Designing a minibinder against immunity protein 50 of a polymorphic toxin system

A loop phenylalanine was the most distinctive residue of this site on immunity protein 50 of a polymorphic toxin system. It lay among other hydrophobic side chains, with an acidic loop and a strand arginine nearby. The starting design was a helical minibinder of 86 residues. All structures and binding outcomes here were computed, and none was measured in an assay.

Target sequence: MAYTALVKRLDPQIEEEVIIEIEGIEFTGFAFICPYKIEVGKSYPVSIGFTILNELMIREIQGEKKEIERIGLGYEYYIRGLLHEDKIDAGLVFTDEDEYFFDYPELMDKYIEIKVDRISIEFLRTTTD

Starting binder sequence: MSERERRAEFRRLLKRLRRGEGGPSFADRMRLILRVAEIADASELRILLKLAYLLRDRYRAEVRSEANRELYERVRRALVEKIESQ

The predicted pose of the binder on its target:
Amino acid sequence: MAYTALVKRLDPQIEEEVIIEIEGIEFTGFAFICPYKIEVGKSYPVSIGFTILNELMIREIQGEKKEIERIGLGYEYYIRGLLHEDKIDAGLVFTDEDEYFFDYPELMDKYIEIKVDRISIEFLRTTTD
Amino acid sequence: MSERERRAEFRRLLKRLRRGEGGPSFADRMRLILRVAEIADASELRILLKLAYLLRDRYRAEVRSEANRELYERVRRALVEKIESQ
Repeated sequence: MAYTALVKRLDPQIEEEVIIEIEGIEFTGFAFICPYKIEVGKSYPVSIGFTILNELMIREIQGEKKEIERIGLGYEYYIRGLLHEDKIDAGLVFTDEDEYFFDYPELMDKYIEIKVDRISIEFLRTTTD
Repeated sequence: MSERERRAEFRRLLKRLRRGEGGPSFADRMRLILRVAEIADASELRILLKLAYLLRDRYRAEVRSEANRELYERVRRALVEKIESQ
């Protein structure tokens, strides 16, 4: 699933750190694949996901919350939303490429909260083949 | 090795790479990534690259050593080259 992301800020020392805005939602992500030069103030096609290093912190929540909440000033986030298949709809749809959700069939089609170490961004080439 | 066995082995090794306390050292994780990359498919290579970046930042103090920095850069380049060759 691809989104159009407006690049709001780039870190002069941490090349992979980007602050982007998608559909009015701004967050800090980690551009693990960026095959071209990107510039602040320009928009690019991206796919978004997340990366978790340590033990998975995932739980069912009460209410139908769709939220992307930054934890402190780092790269960690709580992502809250509806779990369906390999995706979580938190207002923006994040794809679980790392198959974290495979081990939690009891949470399918429920509103969950997951703590992620970073939001992962792939900048997509403009040509689709 | 069958595709089912390959995927099971990838997932088993990935759990070791993700282990927090009591897990492998940074250098051992980098070496394990190189080993896992030999059996990884295209999507799995992307998982390994994301993990390499995360581990670099988690183990920043260890990566300051010249040996660990060189090992990390070799692993990162190998992963990027494999991904681009797909």

The binder met the target mainly through helix 3, where L49, K50 and Y53 lay against that phenylalanine, the target's F32. Arginines on helix 1 reached the target's acidic loop at D98 and E99. A script chose several binder edits at a time, and each mutant was built on and compared with the current lead, initially the starting design.

R46H/L55V/R56H/R58H was predicted to bind far more weakly, and it could not be placed reliably on the target. The three helix 3 arginines had formed salt bridges with the target: R46 with E97 and E122, R56 with E16, and R58 with D117. Histidine is shorter and mostly uncharged, so it probably could not replace them. L55V also shortened a side chain resting on target L53.

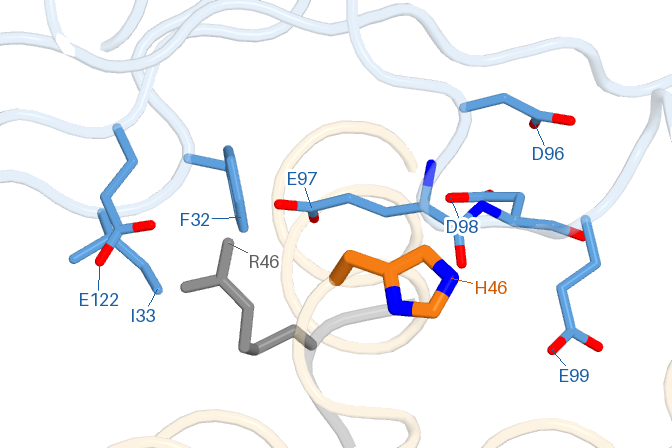
R46H on the earlier design's pose near target F32, E97 and E122, with the old side chain gray, the new one orange and target residues blue. Dashes in these pictures mark polar contacts in a single prediction; a bond that most other predictions lack is treated as absent in the text.

S43R/I47V/Y53F/S85A was predicted to bind more tightly and became the current lead. Where serine had made no lasting contact, R43 formed a salt bridge with target E99 and a hydrogen bond to the backbone of E97. V47 touched target E97 as well as D98, F53 kept the tyrosine's contacts with target E16, F30 and F32, and A85 stayed clear. Binder E84 gained a salt bridge with target R125, while R46 lost its bridge to E97. A new positive charge beside the acidic loop was a plausible benefit, though no edit was tested alone.

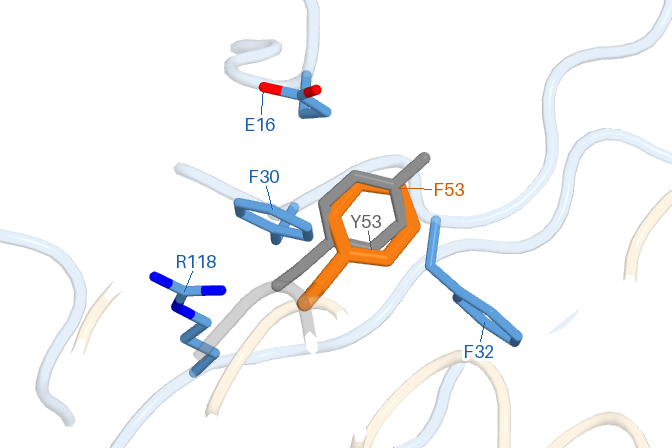
Y53F beside target E16, F30, F32 and R118.

For R46S/D57N/I83V/E84I, predicted binding was much weaker, with no dependable pose. The edits removed the charges that had paired binder R46 with target E122, D57 with target R118, and E84 with target R125. They also trimmed I83, which had rested on target I33 from helix 5. Asparagine resembles aspartate in shape but cannot form a salt bridge.

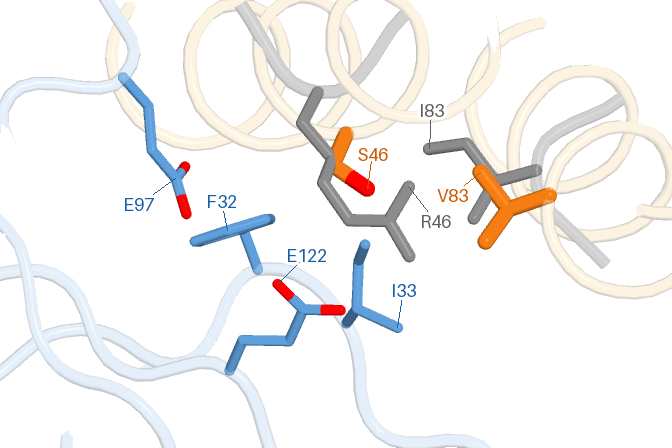
R46S and I83V with target F32, I33, E97 and E122.

R11K/L17F/F53Y/A78L was predicted to bind more weakly. On helix 1, K11 only grazed target E99 and F17 only grazed target L53, while L78 made no steady contact. Y53 touched the same target residues as the phenylalanine had. Binder L49 lost target I33, which R46 picked up, and the bridge from E84 to target R125 disappeared. These modest shifts did not clearly explain the decline.

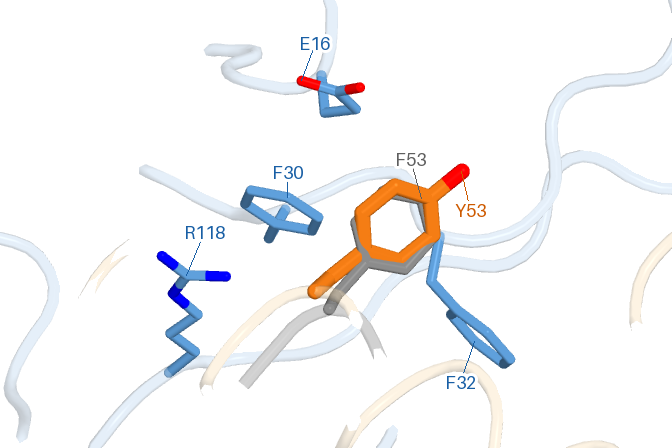
F53Y next to target E16, F30, F32 and R118.

L49F/L54G/R56F/E84Q gave far weaker predicted binding. Binder L54 had lain against target T51, L53 and R118, whereas glycine hardly reached the latter two. The larger F49 kept target I33 but lost F32, and the salt bridges to target E16 and R125 went with the charges at 56 and 84. A new bridge from binder K15 to target D103 apparently did not compensate. Glycine may also have loosened helix 3.

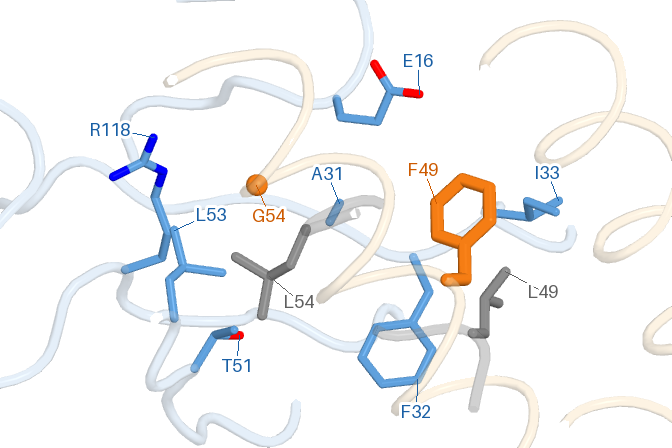
L54G and L49F among target F32, I33, T51, L53 and R118.

The L49I/K50L/D57W/I83F mutant was also predicted to bind far more weakly, and its position was uncertain. Binder K50 had touched target F32 while pairing with E97 and D98, and leucine could offer only the nonpolar part of that. Tryptophan put a bulky neutral ring in place of the partner of target R118. The other edits reshaped side chains that had met target I33.

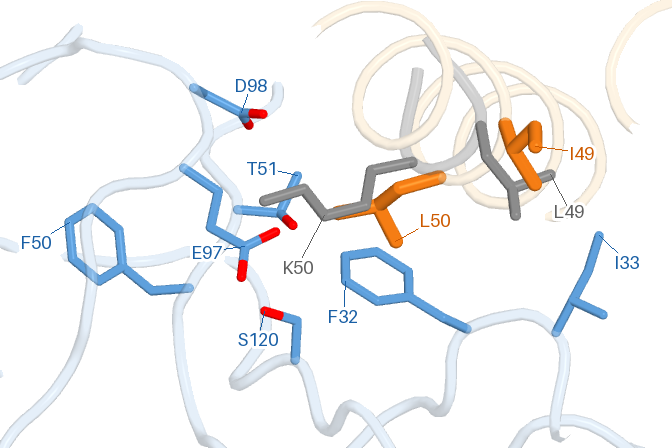
K50L and L49I with target F32, I33, E97 and D98.

Predicted binding fell steeply with R43K/R56N/D57A/R58Y. Despite keeping the charge, K43 only brushed target E97 and E99, perhaps because lysine lacks arginine's reach and broad hydrogen-bonding group. N56 and A57 lost the bridges to target E16 and R118, while Y58 still lay on target L53. Binder R60 took over E16 and R46 regained E97, but both R46 and L49 came away from target F32.

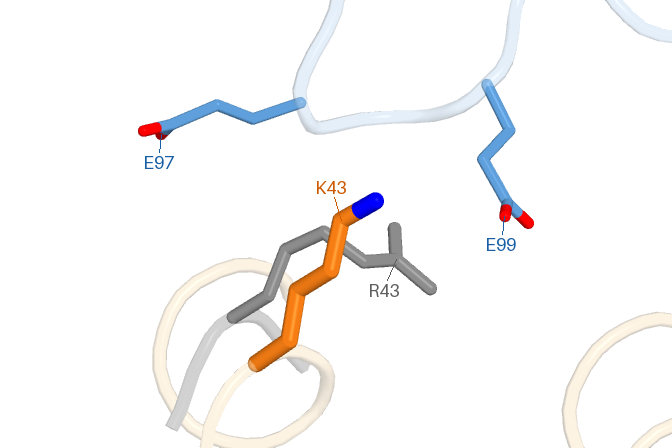
R43K beside target E97 and E99.

K50Q/F53L/L54V/D57L was predicted to bind much more weakly and had no trustworthy pose. It put smaller side chains where binder F53 had covered target F30 and F32 and where L54 had met target T51 and L53. It also removed the charges facing target E97, D98 and R118. Any of these changes could have contributed.

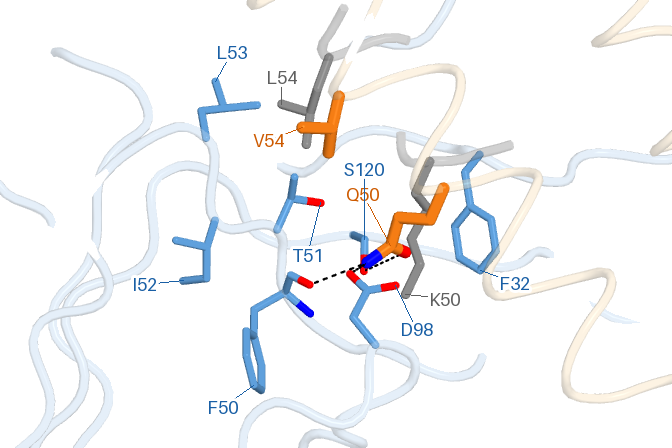
K50Q and L54V near target F32, T51, L53 and D98.

With R18H/L49Q/F53Y/D57M, binding was predicted to be far weaker, and no clear placement emerged. Binder R18 had reached from helix 1 to pair with target D98 and lie on Y100, probably too long a span for histidine. Q49 brought a polar amide to the hydrophobic target pair F32 and I33, Y53 restored a hydroxyl, and M57 offered target R118 no charge.

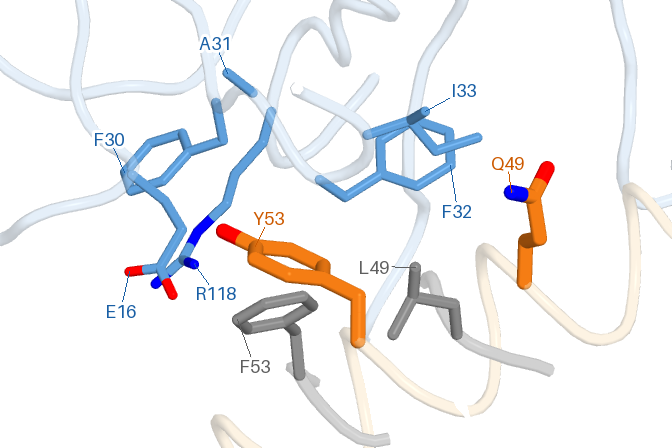
F53Y and L49Q with target E16, F30, F32 and I33.

R43N/R46P/L54Y/R58I likewise yielded far weaker predicted binding and no reliable complex. It removed the arginines paired with target E99 and E122, and proline at 46 probably disturbed helix 3 itself. Tyrosine may have been too large for the leucine's place between target T51, L53 and R118, and I58 shortened another contact with target L53.

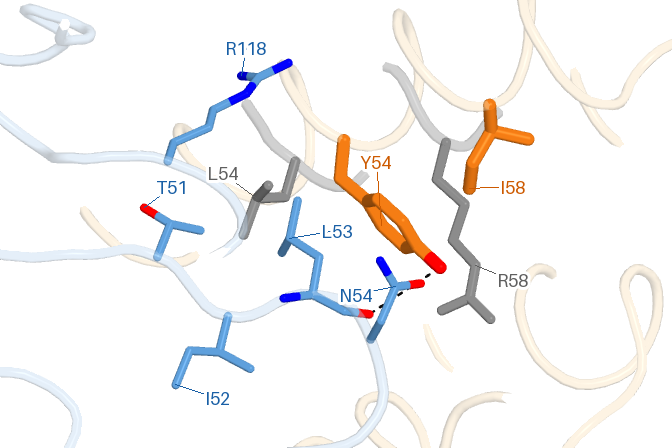
L54Y and R58I near target T51, L53, N54 and R118.

R43D/R56K/D57Y/R58Y was predicted to bind far more weakly, again without a settled pose. Aspartate at binder position 43 would face target E97 and E99 with a like charge, making repulsion likely. K56 kept a positive charge for target E16, but Y57 gave up the pairing with target R118, and Y58 replaced the arginine lying on target L53.

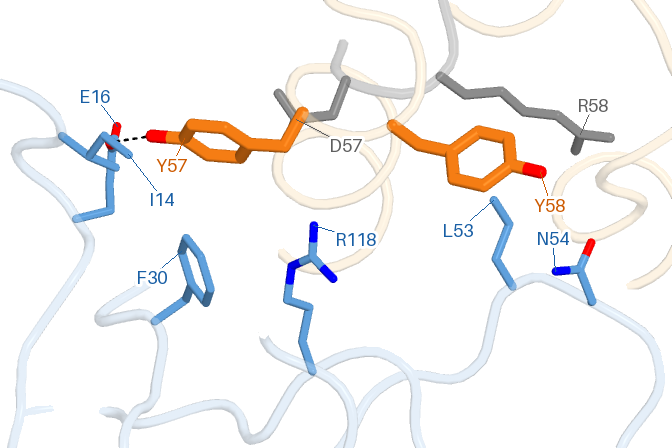
D57Y and R58Y with target F30, L53, N54 and R118.

A large drop in predicted binding followed R46G/L49Y/F53M/R58Y, whose placement was also unreliable. Three of the replaced side chains, binder R46, L49 and F53, had surrounded target F32. Deleting the first, enlarging the second and taking the ring from the third probably spoiled that fit. G46 also could not pair with target E122.

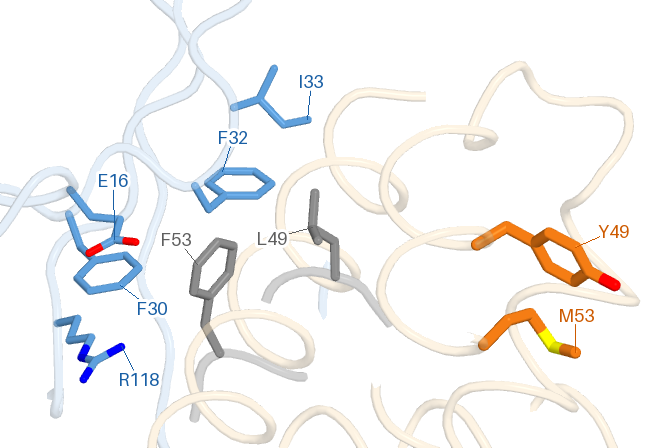
F53M and L49Y on the earlier design's pose, by target F30, F32 and I33.

R18Y/R43K/R46S/K50H was predicted to bind much more weakly, and it sat in a shifted pose. Y18 touched target L53 instead of D98 and Y100, while K43 moved to target F32 and D98. S46 hydrogen-bonded to target R118, and H50 lay against target F30, Y75 and R118. Binder F53 lost target F32. The original basic side chains may have helped fix the binder's position along the acidic loop.

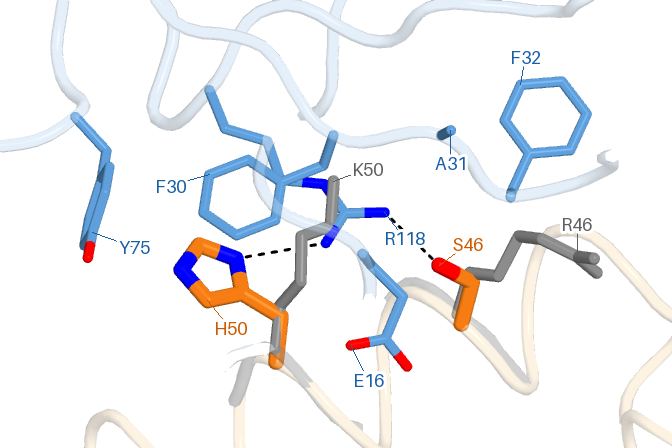
K50H and R46S with the old binder laid onto the new pose, near target F30, F32, Y75 and R118.

For R18V/D57E/I83L/E84R, the prediction was far weaker binding with no credible pose. Valine lacked the length and charge with which binder R18 had engaged target D98 and Y100, and R84 set a positive charge opposite target R125. D57E kept its charge and I83L stayed hydrophobic, but the effects of these milder edits could not be separated from the rest.

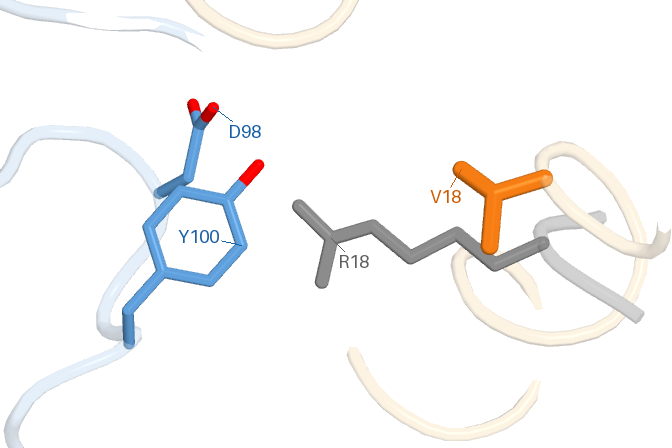
R18V beside target D98 and Y100.

R43H/L49I/R56K/E84N was predicted to bind far more weakly, although many contacts survived. H43 kept the hydrogen bond to the backbone of target E97 but lost E99. I49 still touched target F32 and I33, K56 still paired with target E16, and N84 scarcely reached target R125. Binder F53 left target F32 and I83 left target I33, so lost salt bridges and looser packing may have added up.

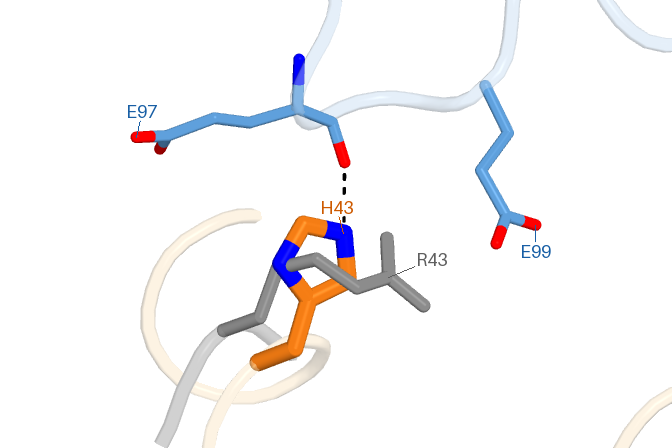
R43H next to target E97 and E99.

Much weaker binding was predicted for R43I/L54E/R56M/E84V, which found no convincing position. The edits removed the binder's charged partners for target E99, E16 and R125. E54 also placed a carboxylate where leucine had covered target T51 and L53, probably a costly place to bury charge even with target R118 close by.

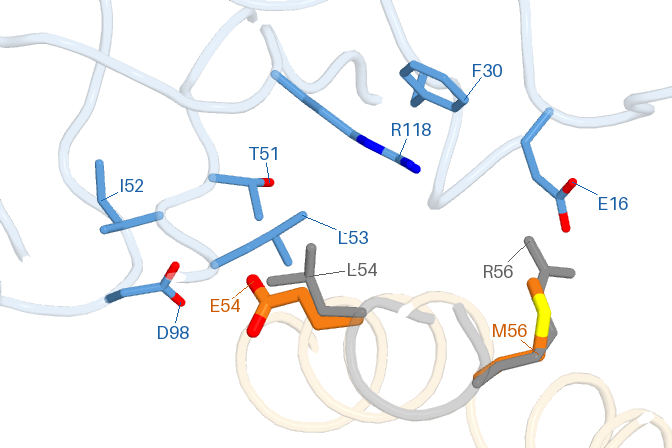
L54E and R56M with target E16, T51, L53 and R118.

R18Y/R46L/K50Q/D57S was predicted to bind far more weakly, with an uncertain pose. Binder R18, R46 and K50 had together paired with target D98, E122 and E97, and D57 with target R118. All four became neutral, which probably removed too much of the charge matching at once.

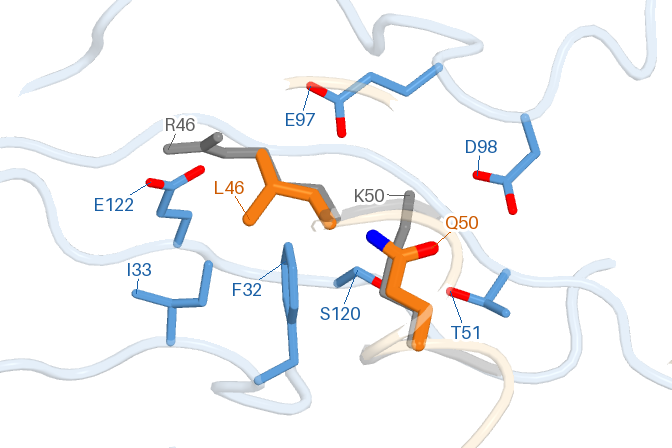
K50Q and R46L on the earlier design's pose, near target F32, E97, D98 and E122.

R11K/L14M/V36M/K50Q was predicted to bind more tightly and became the current lead. Q50 gave up the lysine's salt bridges but stayed on target F32, added contact with T51, and hydrogen-bonded to target T51 and S120. Binder R18 gained hydrogen bonds to the backbone of target I52 and L53, and R46 regained target E97, though I83 lost target I33. M14 only grazed target D98, and K11 and M36 made no steady contact. Glutamine was a plausible contributor, but it was never tested alone. Its two earlier failures had come with other interface edits, including loss of D57.

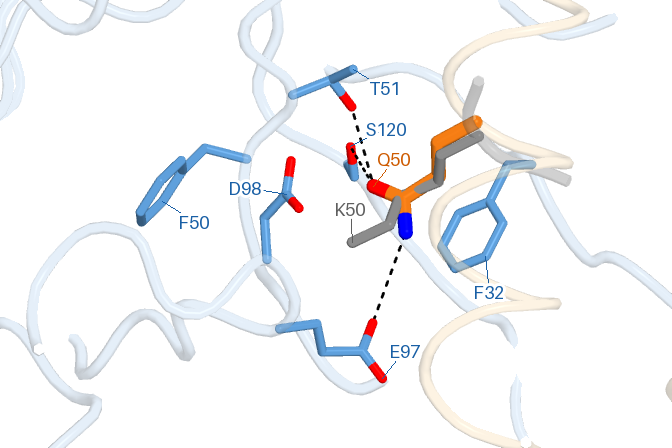
K50Q among target F32, T51, E97, D98 and S120.

R43V/R56Q/D57S/R58F was predicted to bind far more weakly than this new lead and could not be positioned with confidence. These helix 3 residues had formed salt bridges with target E99, E16, R118 and D117, respectively, and none of the neutral replacements could do so.

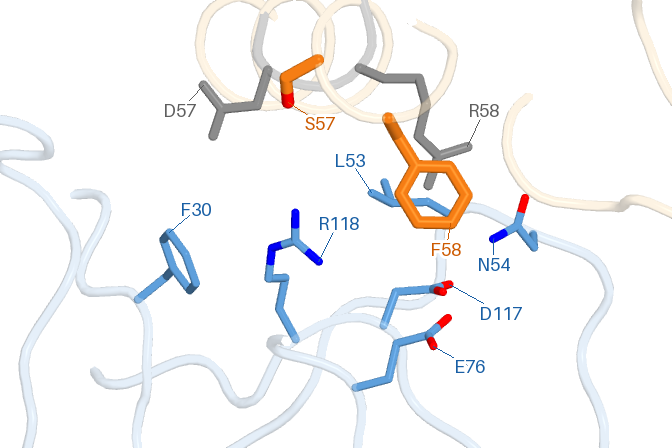
R58F and D57S near target L53, N54, D117 and R118.

The best design overall was the R11K/L14M/V36M/K50Q mutant, which also carried S43R/I47V/Y53F/S85A. It was predicted to bind far more tightly than the starting design, with a confidently modelled interface.

Final binder sequence: MSERERRAEFKRLMKRLRRGEGGPSFADRMRLILRMAEIADARELRVLLQLAFLLRDRYRAEVRSEANRELYERVRRALVEKIEAQ

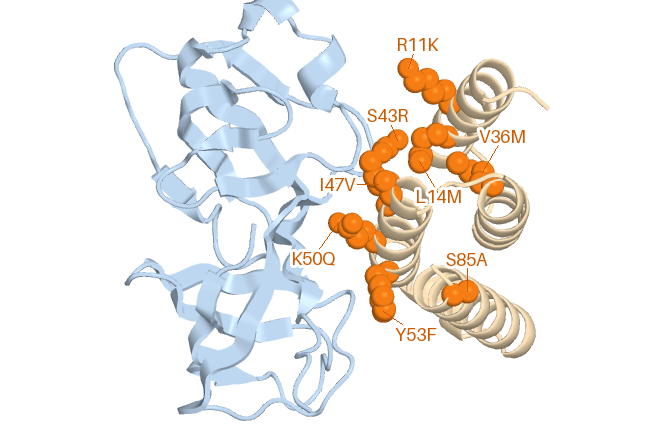
The whole final complex, with the target pale blue, the binder pale orange and side chains that differ from the start as orange spheres.

For this target, the predictions favored a helix with a hydrophobic center and matched charges around it. In the center, binder L49 and an aromatic F53 covered target F32, with F53 also reaching F30, while L51, L54 and L55 gathered around target L53. Position 50 accommodated a glutamine that could lie on target F32 and hydrogen-bond to T51 and S120. The small V47 fitted against target E97 and D98.

Around that center, the predictions favored arginines at binder positions 18, 43, 46, 56 and 58, facing target D98, E99, E97 with E122, E16 and D117, respectively. Binder R7 added a further bridge to target E99, and R18 also engaged target Y100 and the backbone of I52 and L53. Target R118 was matched by aspartate at binder position 57, and every mutant that replaced it was predicted to bind far more weakly.

The predictions disfavored mutants that shortened or neutralized the arginines on helix 3 or at 18, put like charges face to face, introduced glycine or proline into helix 3, or changed the size or polarity of L49 and L54. Because the edits always came in groups, these preferences were inferences from combinations rather than separate effects of each residue.